# Mutations in a minibinder against a Flavobacteriaceae lipocalin-like protein

The binder covers a surface of a Flavobacteriaceae lipocalin-like domain-containing protein made up of the N-terminal strand, a sheet with its adjoining loops, and two helical phenylalanines.

Target sequence: MKKLFWSLVVLITFVSCSSDNDDSSSISNQTLTGTVEGQAFTFMGGQAFFRSSTSTEEITIYLTNEDLGCETDFFDYELTISATVPNMVGVYTDINIVTQNGNNTPFNSLGETVEITSVSATEISGKMKLNKEGSEMFAESIFEGSFTVSICE

Starting 77-residue binder: MEELIKKIDEALAEGSITIEELQEIIEESKKYAENNPKLANIVSLLEEAYEEADKEETPAILGNIAHLLEAIVRSLQ

Structure prediction before any mutation:
């Protein structure tokens, strides 16, 4: 009996403060922009929803370069950035950021940082940064900045 | 179809799945994919990830499984 385990194991949220207010440890407040899977990306829309119908402790965030929201299945986005984080304000440092170009194989970037800056009943806001240079095996994904998406249900 | 969604939701909430449960989900999803090219593509990617996880599981393959299970649920709704 083999069990596959992918759950985010975060027992305690960590809030990191730079002693010199170092903005290299802070993700830019500008609108998230850069390159996703080798293509230009500027955050325009997205959605968030709880990991499952029975848990509100974790939330999955999907970002796209299209002005789309909860009405569009995230698998129909042209370019997608996603991450699962605690549904709480904080800085999270062992996050898997997933990128996907259309319906192609998704790519995982492990050990990344996502900051959640605000959470309400209807929206979640945060900041992400990824610096994954391309290689012969995959296209680059290099982006940084802020986002706000609706929590869908 | 509602039972399939429930199985997937339970796996996503738990953050884990047995190989047997994943195989069952793949086989059930294929029934709905016969006339749904998008779902067929998702299921194909999930089956590839399942085969890789059976050989050698890695964090990236496990991340793909979770992502694709989510995609199936959204496609069925």
């Amino acid at each position: 009996m083999k069990k596959l385990f992918w759950s985010l194991v975060v027992l305690i949220t960590f809030v990191s403060c730079s002693s010199d207010n170092d903005d290299s440890s802070s993700i830019s407040n500008q609108t998230l922009t850069g390159t996703v899977e080798g293509q230009a990306f500027t955050f325009m829309g997205g959605q968030a929803f709880f990991r499952s119908s029975t848990s509100t402790e974790e939330i999955t965030i999907y970002l796209t370069n299209e002005d789309l929201g909860c009405e569009t299945d995230f698998f129909d986005y042209e370019l997608t950035i996603s991450a699962t984080v605690p549904n709480m304000v904080g800085v999270y440092t062992d996050i898997n950021i997933v990128t996907q170009n259309g319906n192609n194989t998704p790519f995982n970037s492990l050990g990344e940082t996502v900051e959640i800056t605000s959470v309400s009943a209807t929206e979640i806001s945060g900041k992400m940064k990824l610096n994954k240079e391309g290689s012969e095996m995959f296209a680059e994904s290099i982006f940084e900045g802020s986002f706000t998406v609706s929590i869908c249900e | 179809m509602e039972e399939l969604i429930k199985k997937i939701d339970e796996a996503l909430a738990e953050g884990s799945i047995t190989i047997e449960e994943l195989q069952e989900i793949i086989e059930e999803s294929k029934k709905y994919a016969e006339n749904n090219p998008k779902l067929a593509n998702i299921v194909s990617l999930l089956e590839e990830a399942y085969e890789e996880a059976d050989k050698e599981e890695t964090p990236a393959i496990l991340g793909n499984i979770a992502h694709l299970l989510e995609a199936i649920v959204r496609s069925l709704q």

Initially, binder residues 15–19 pair with the target's N-terminal strand, helix 3 meets target F75, and helix 4 extends across target W6, V98, P106 and F74. All structures and binding effects described here come from computation rather than experiment. Each mutant is compared with the parent sequence, the best design up to that point.

## 1. K38R

The K38R mutant is predicted to bind more weakly. In helix 3, lysine forms salt bridges with target D73 and D76. Arginine keeps the latter and adds hydrogen bonds to target N103 and the F75 backbone, which may not compensate for losing D73 in this background.

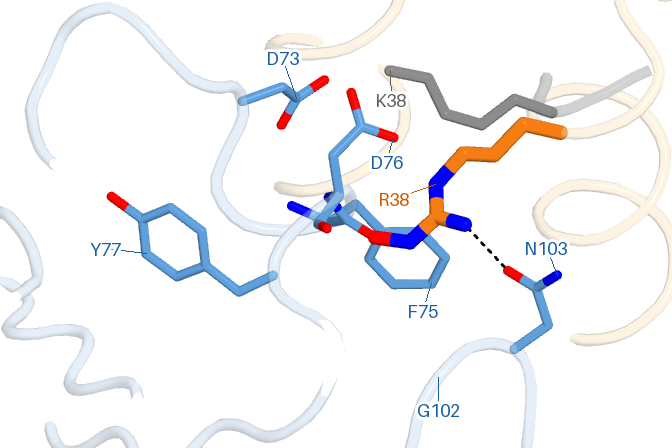
K38R near target D73, F75, D76 and N103, with the old side chain gray, the new one orange and target residues blue. Throughout, dashed lines are the polar contacts of just the one model drawn; only those that persist from model to model count as bonds in the text.

## 2. S75G

Predicted affinity increases greatly with S75G, which is carried forward. Neither residue makes much target contact from this helix 4 position, so the effect is probably indirect. Removing the side chain may let the binder settle differently around target F75, which gains binder N36 and L39 as partners and loses L68. Binder K38 gives up both salt bridges.

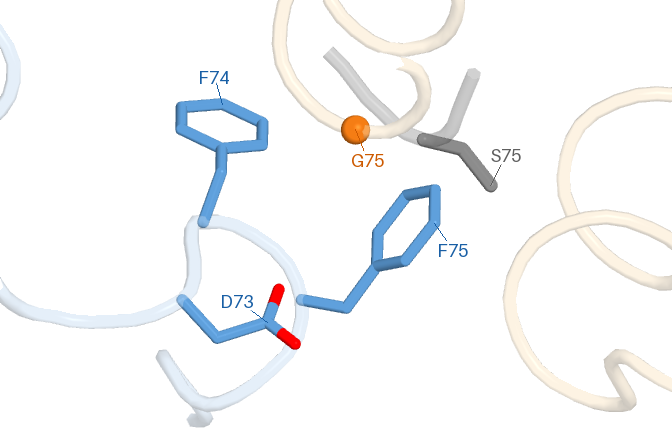
S75G beside target D73, F74 and F75.

## 3. A66K

A66K sharply reduces predicted binding. The helix 4 alanine lies against target W6, where a long, charged side chain plausibly cannot fit. The mutant cannot be placed reliably on the target, so its contacts are unknown.

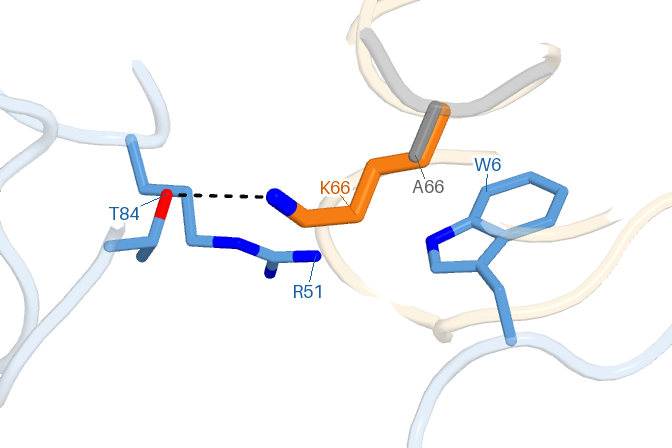
A66K with target W6, R51 and T84.

## 4. K38R

With G75 present, K38R improves predicted binding and joins the parent sequence. Lysine here only rests against target F75. Arginine keeps that contact and adds hydrogen bonds to target N103 and the F75 and Y77 backbone. Unlike in mutant 1, there is no salt bridge to lose, which may explain the reversal.

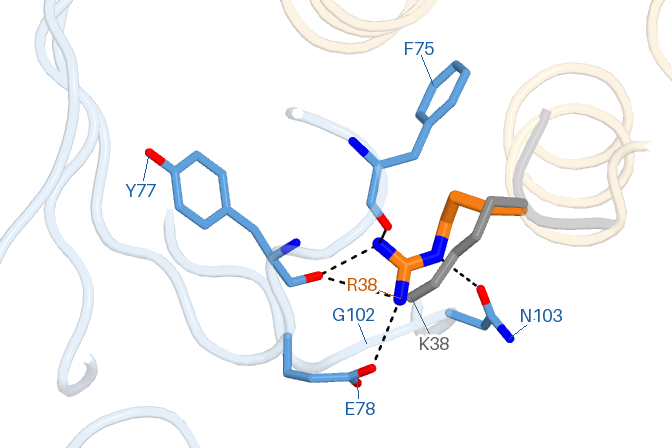
K38R among target F75, Y77, E78 and N103.

## 5. G63Q

The G63Q mutant is predicted to bind much more weakly. Glycine in helix 4 only grazes target N96 and N108, whereas glutamine contacts N96 and hydrogen-bonds to the target W6 backbone. The added bulk may displace its neighbours: binder A60 and N64 lose hydrogen bonds to target N108, as does binder N41 to target N103.

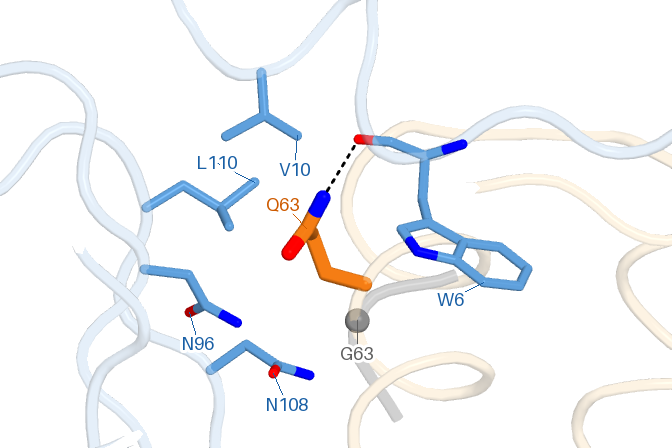
G63Q near target W6, N96 and N108.

## 6. A66K

Repeated on the parent sequence carrying R38, A66K again causes a large decrease in predicted affinity. No dependable complex emerges, consistent with a need for alanine's small, nonpolar side chain beside target W6.

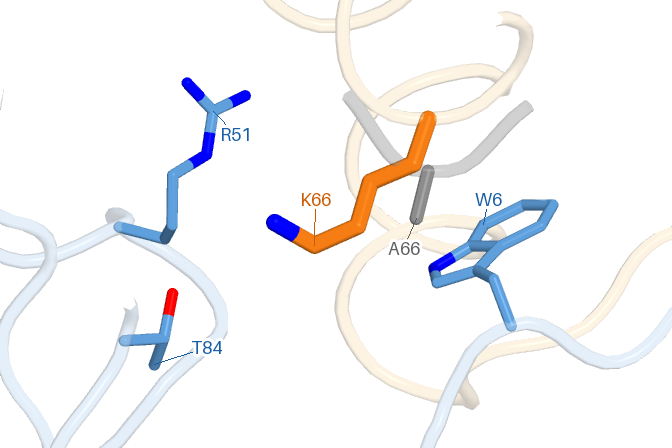
A66K alongside target W6, R51 and T84.

## 7. N64Q and A66K

Together, N64Q and A66K greatly reduce predicted binding. In the parent sequence, N64 contacts target P106 and hydrogen-bonds to target N108, while A66 meets target W6. The mutant's placement is uncertain. Since A66K alone is already damaging, little can be inferred about N64Q.

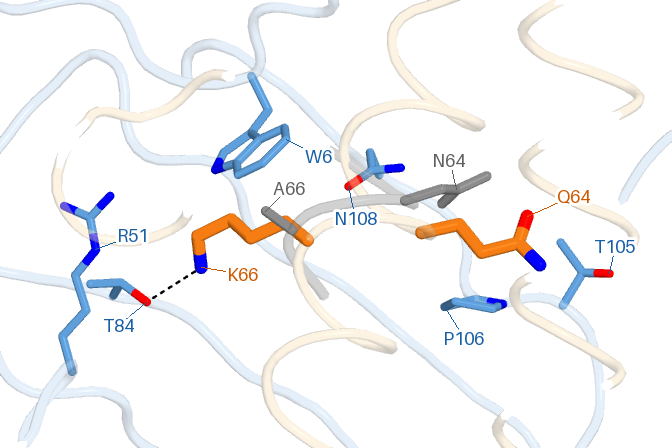
N64Q and A66K with target W6, P106 and N108.

## 8. E57D and L76P

Predicted affinity decreases steeply with E57D and L76P. The shorter loop residue D57 retains contact with target L4 and adds K2, while binder position 76 stays peripheral. Binder N36 loses target F75, and binder R38 loses its hydrogen bond to that residue's backbone. Proline may distort the end of helix 4, but the two mutations' effects cannot be separated.

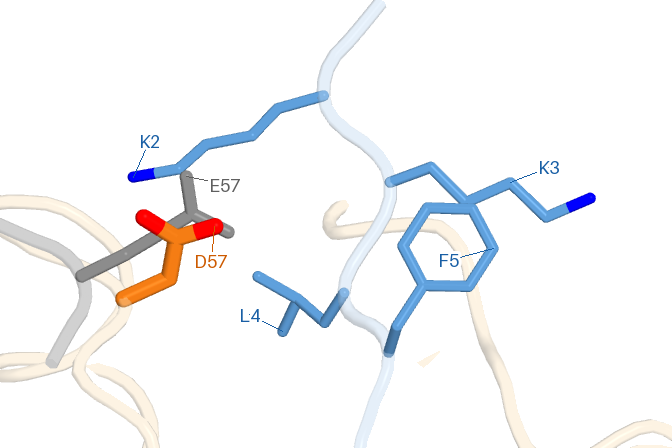
E57D beside target K2, K3, L4 and F5.

## 9. G63Q and H67Y

The mutant combining G63Q and H67Y is predicted to bind more tightly, and both mutations are kept. Q63 hydrogen-bonds to the target W6 backbone and contacts target N96 and L110. Y67 preserves histidine's contacts with target V98 and P106 and its hydrogen bond to Q100, and now also lies against Q100.

Because G63Q alone is harmful on the same parent sequence, H67Y accounts for the turnaround, perhaps by filling the space over the sheet more fully. Whether Q63 helps once tyrosine is present is untested.

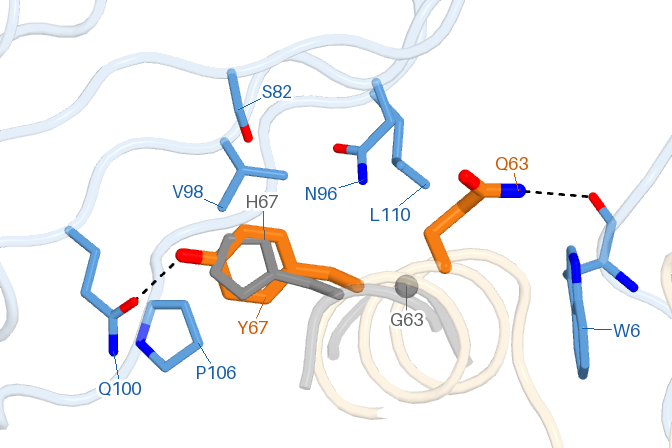
G63Q and H67Y with target W6, N96, V98, Q100, P106 and L110.

## 10. R38M

R38M leaves predicted binding much reduced. Arginine now forms a salt bridge with target E78 as well as hydrogen bonds to target F75, Y77 and N103. Methionine touches target F75 and D76 but has neither charge nor side-chain hydrogen-bond donors, so the loss of this polar network is the likely cause.

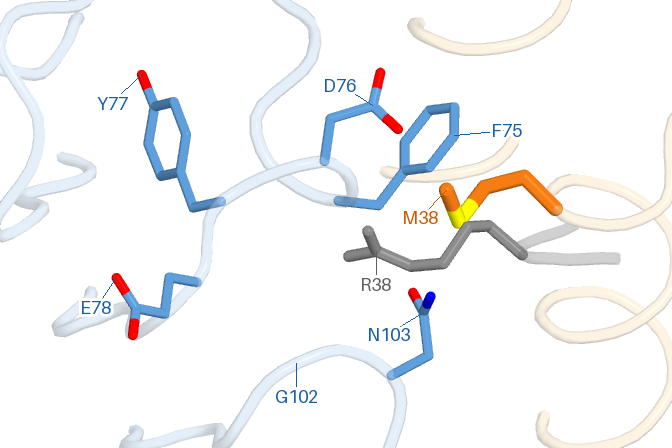
R38M among target F75, D76, Y77, E78 and N103.

## 11. P59L

With P59L, the binder is predicted to bind far more weakly. Proline only brushes target L110, and the mutant has no reliable bound arrangement, so contacts do not explain the result. Proline may instead help define the start of helix 4.

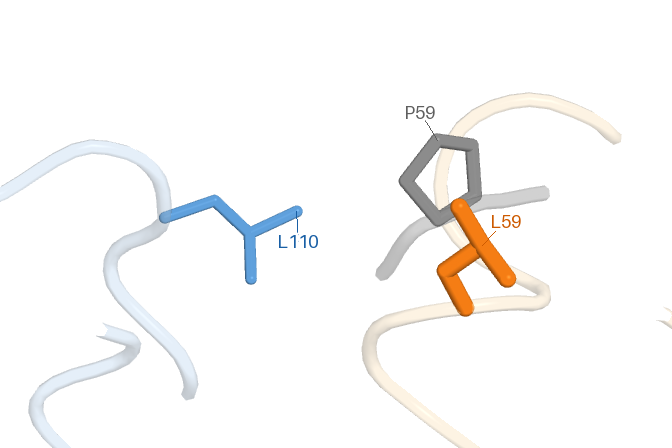
P59L next to target L110.

## 12. D9L

A large decrease in predicted affinity follows D9L. The helix 1 aspartate sits against target S52 and S53 and hydrogen-bonds to both the side chain and backbone of S53. Leucine makes no lasting target contact, suggesting that this serine-rich loop needs a polar partner.

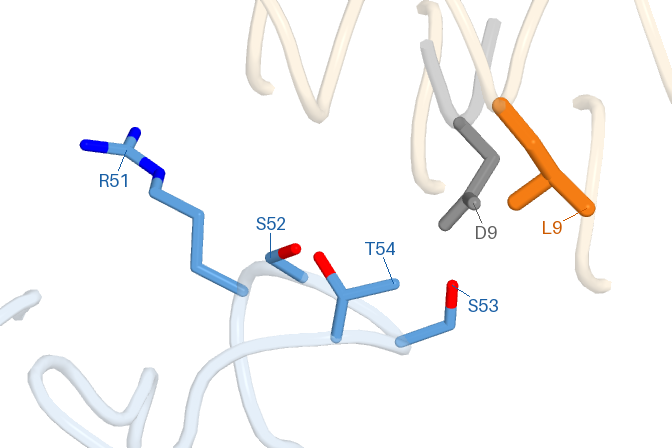
D9L near target R51, S52, S53 and T54.

## 13. G15T

Predicted binding is essentially unchanged by G15T, and the parent sequence retains glycine. This loop glycine makes backbone hydrogen bonds with target W6 and S7. Threonine keeps the first and rests against both residues, perhaps offsetting the loss of the second and of the salt bridge between binder E14 and target K3.

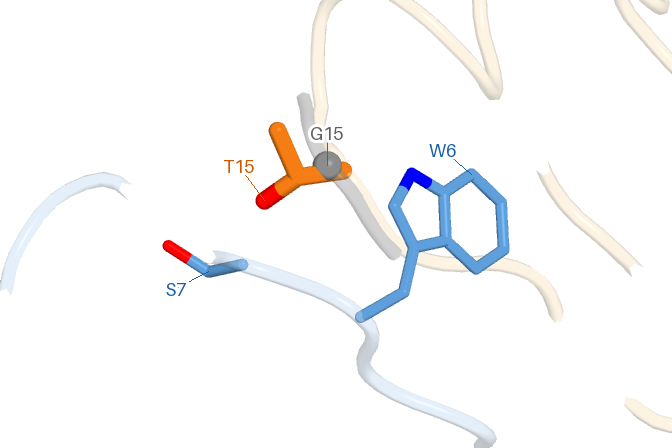
G15T beside target W6 and S7.

## 14. Y67N

The Y67N mutant is predicted to bind much more weakly. Asparagine finds a hydrogen bond to target R51 but gives up tyrosine's contacts with target V98, Q100 and P106. Histidine and tyrosine both reach that patch, suggesting that an aromatic ring suits it better than a short amide.

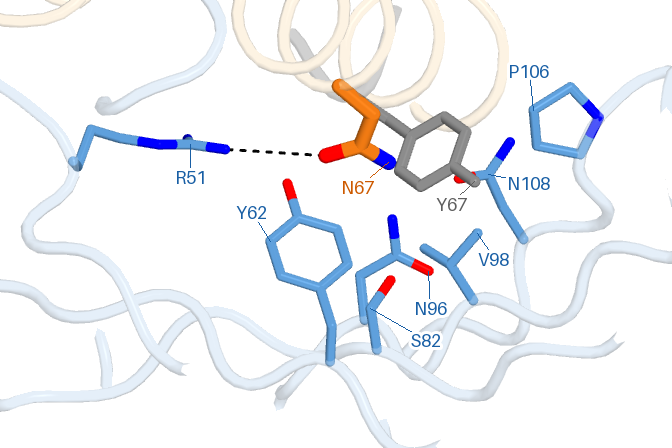
Y67N with target R51, V98 and P106.

## 15. L39F

L39F strongly reduces predicted binding. The helix 3 leucine nestles against target F75, whereas phenylalanine has no consistent target contact, and binder N36 also loses F75. The larger, flat ring probably fits poorly where the branched side chain sits.

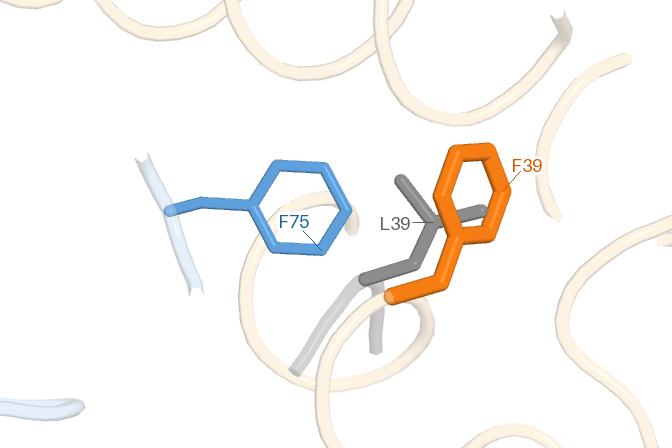
L39F next to target F75.

## 16. N41Q

Predicted affinity decreases sharply with N41Q. Both amides contact target N103 from helix 3 and hydrogen-bond to its backbone, so the local contacts offer no explanation. Glutamine's extra length may shift the helix: binder N36 loses target F75, and binder R38 loses its hydrogen bond to the target Y77 backbone.

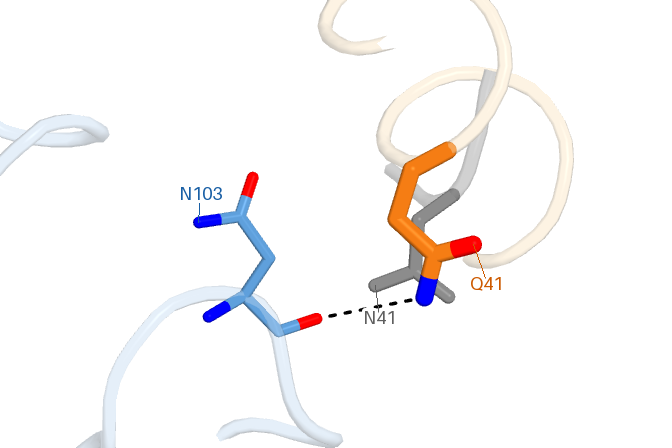
N41Q beside target N103.

## Final design and target preferences

The best design is mutant 9, which carries K38R, G63Q, H67Y and S75G. Its complex is modelled with confidence, and it is predicted to bind far more tightly than the starting binder.

Final sequence: MEELIKKIDEALAEGSITIEELQEIIEESKKYAENNPRLANIVSLLEEAYEEADKEETPAILQNIAYLLEAIVRGLQ

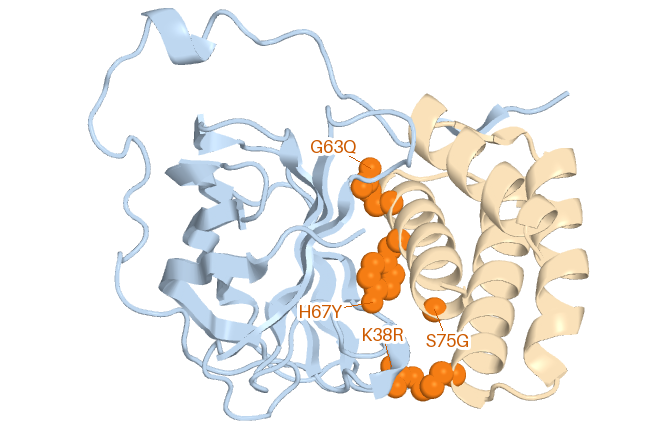
The whole final complex, with the target pale blue, the binder pale orange and side chains that differ from the start as orange spheres.

The predictions favor a binder that pairs its backbone with the target's N-terminal strand and surrounds target W6 with nonpolar side chains, here I17, L62, L69 and the small A66. Over target V98, Q100 and P106, they favor an aromatic residue at binder position 67, specifically tyrosine when position 63 is glutamine. Around target F75, the preferred binder combination is aliphatic L39 and I42, glycine at 75 and, with that glycine present, arginine at 38 to hydrogen-bond to the nearby backbone. Short polar side chains, binder D9 and N41, suit the target loops at S53 and N103.

Threonine is tolerated at binder position 15. The predictions argue against lysine at 66, asparagine at 67, nonpolar replacements at 9 or 38, larger residues at 39 or 41, leucine in place of P59, and E57D combined with L76P.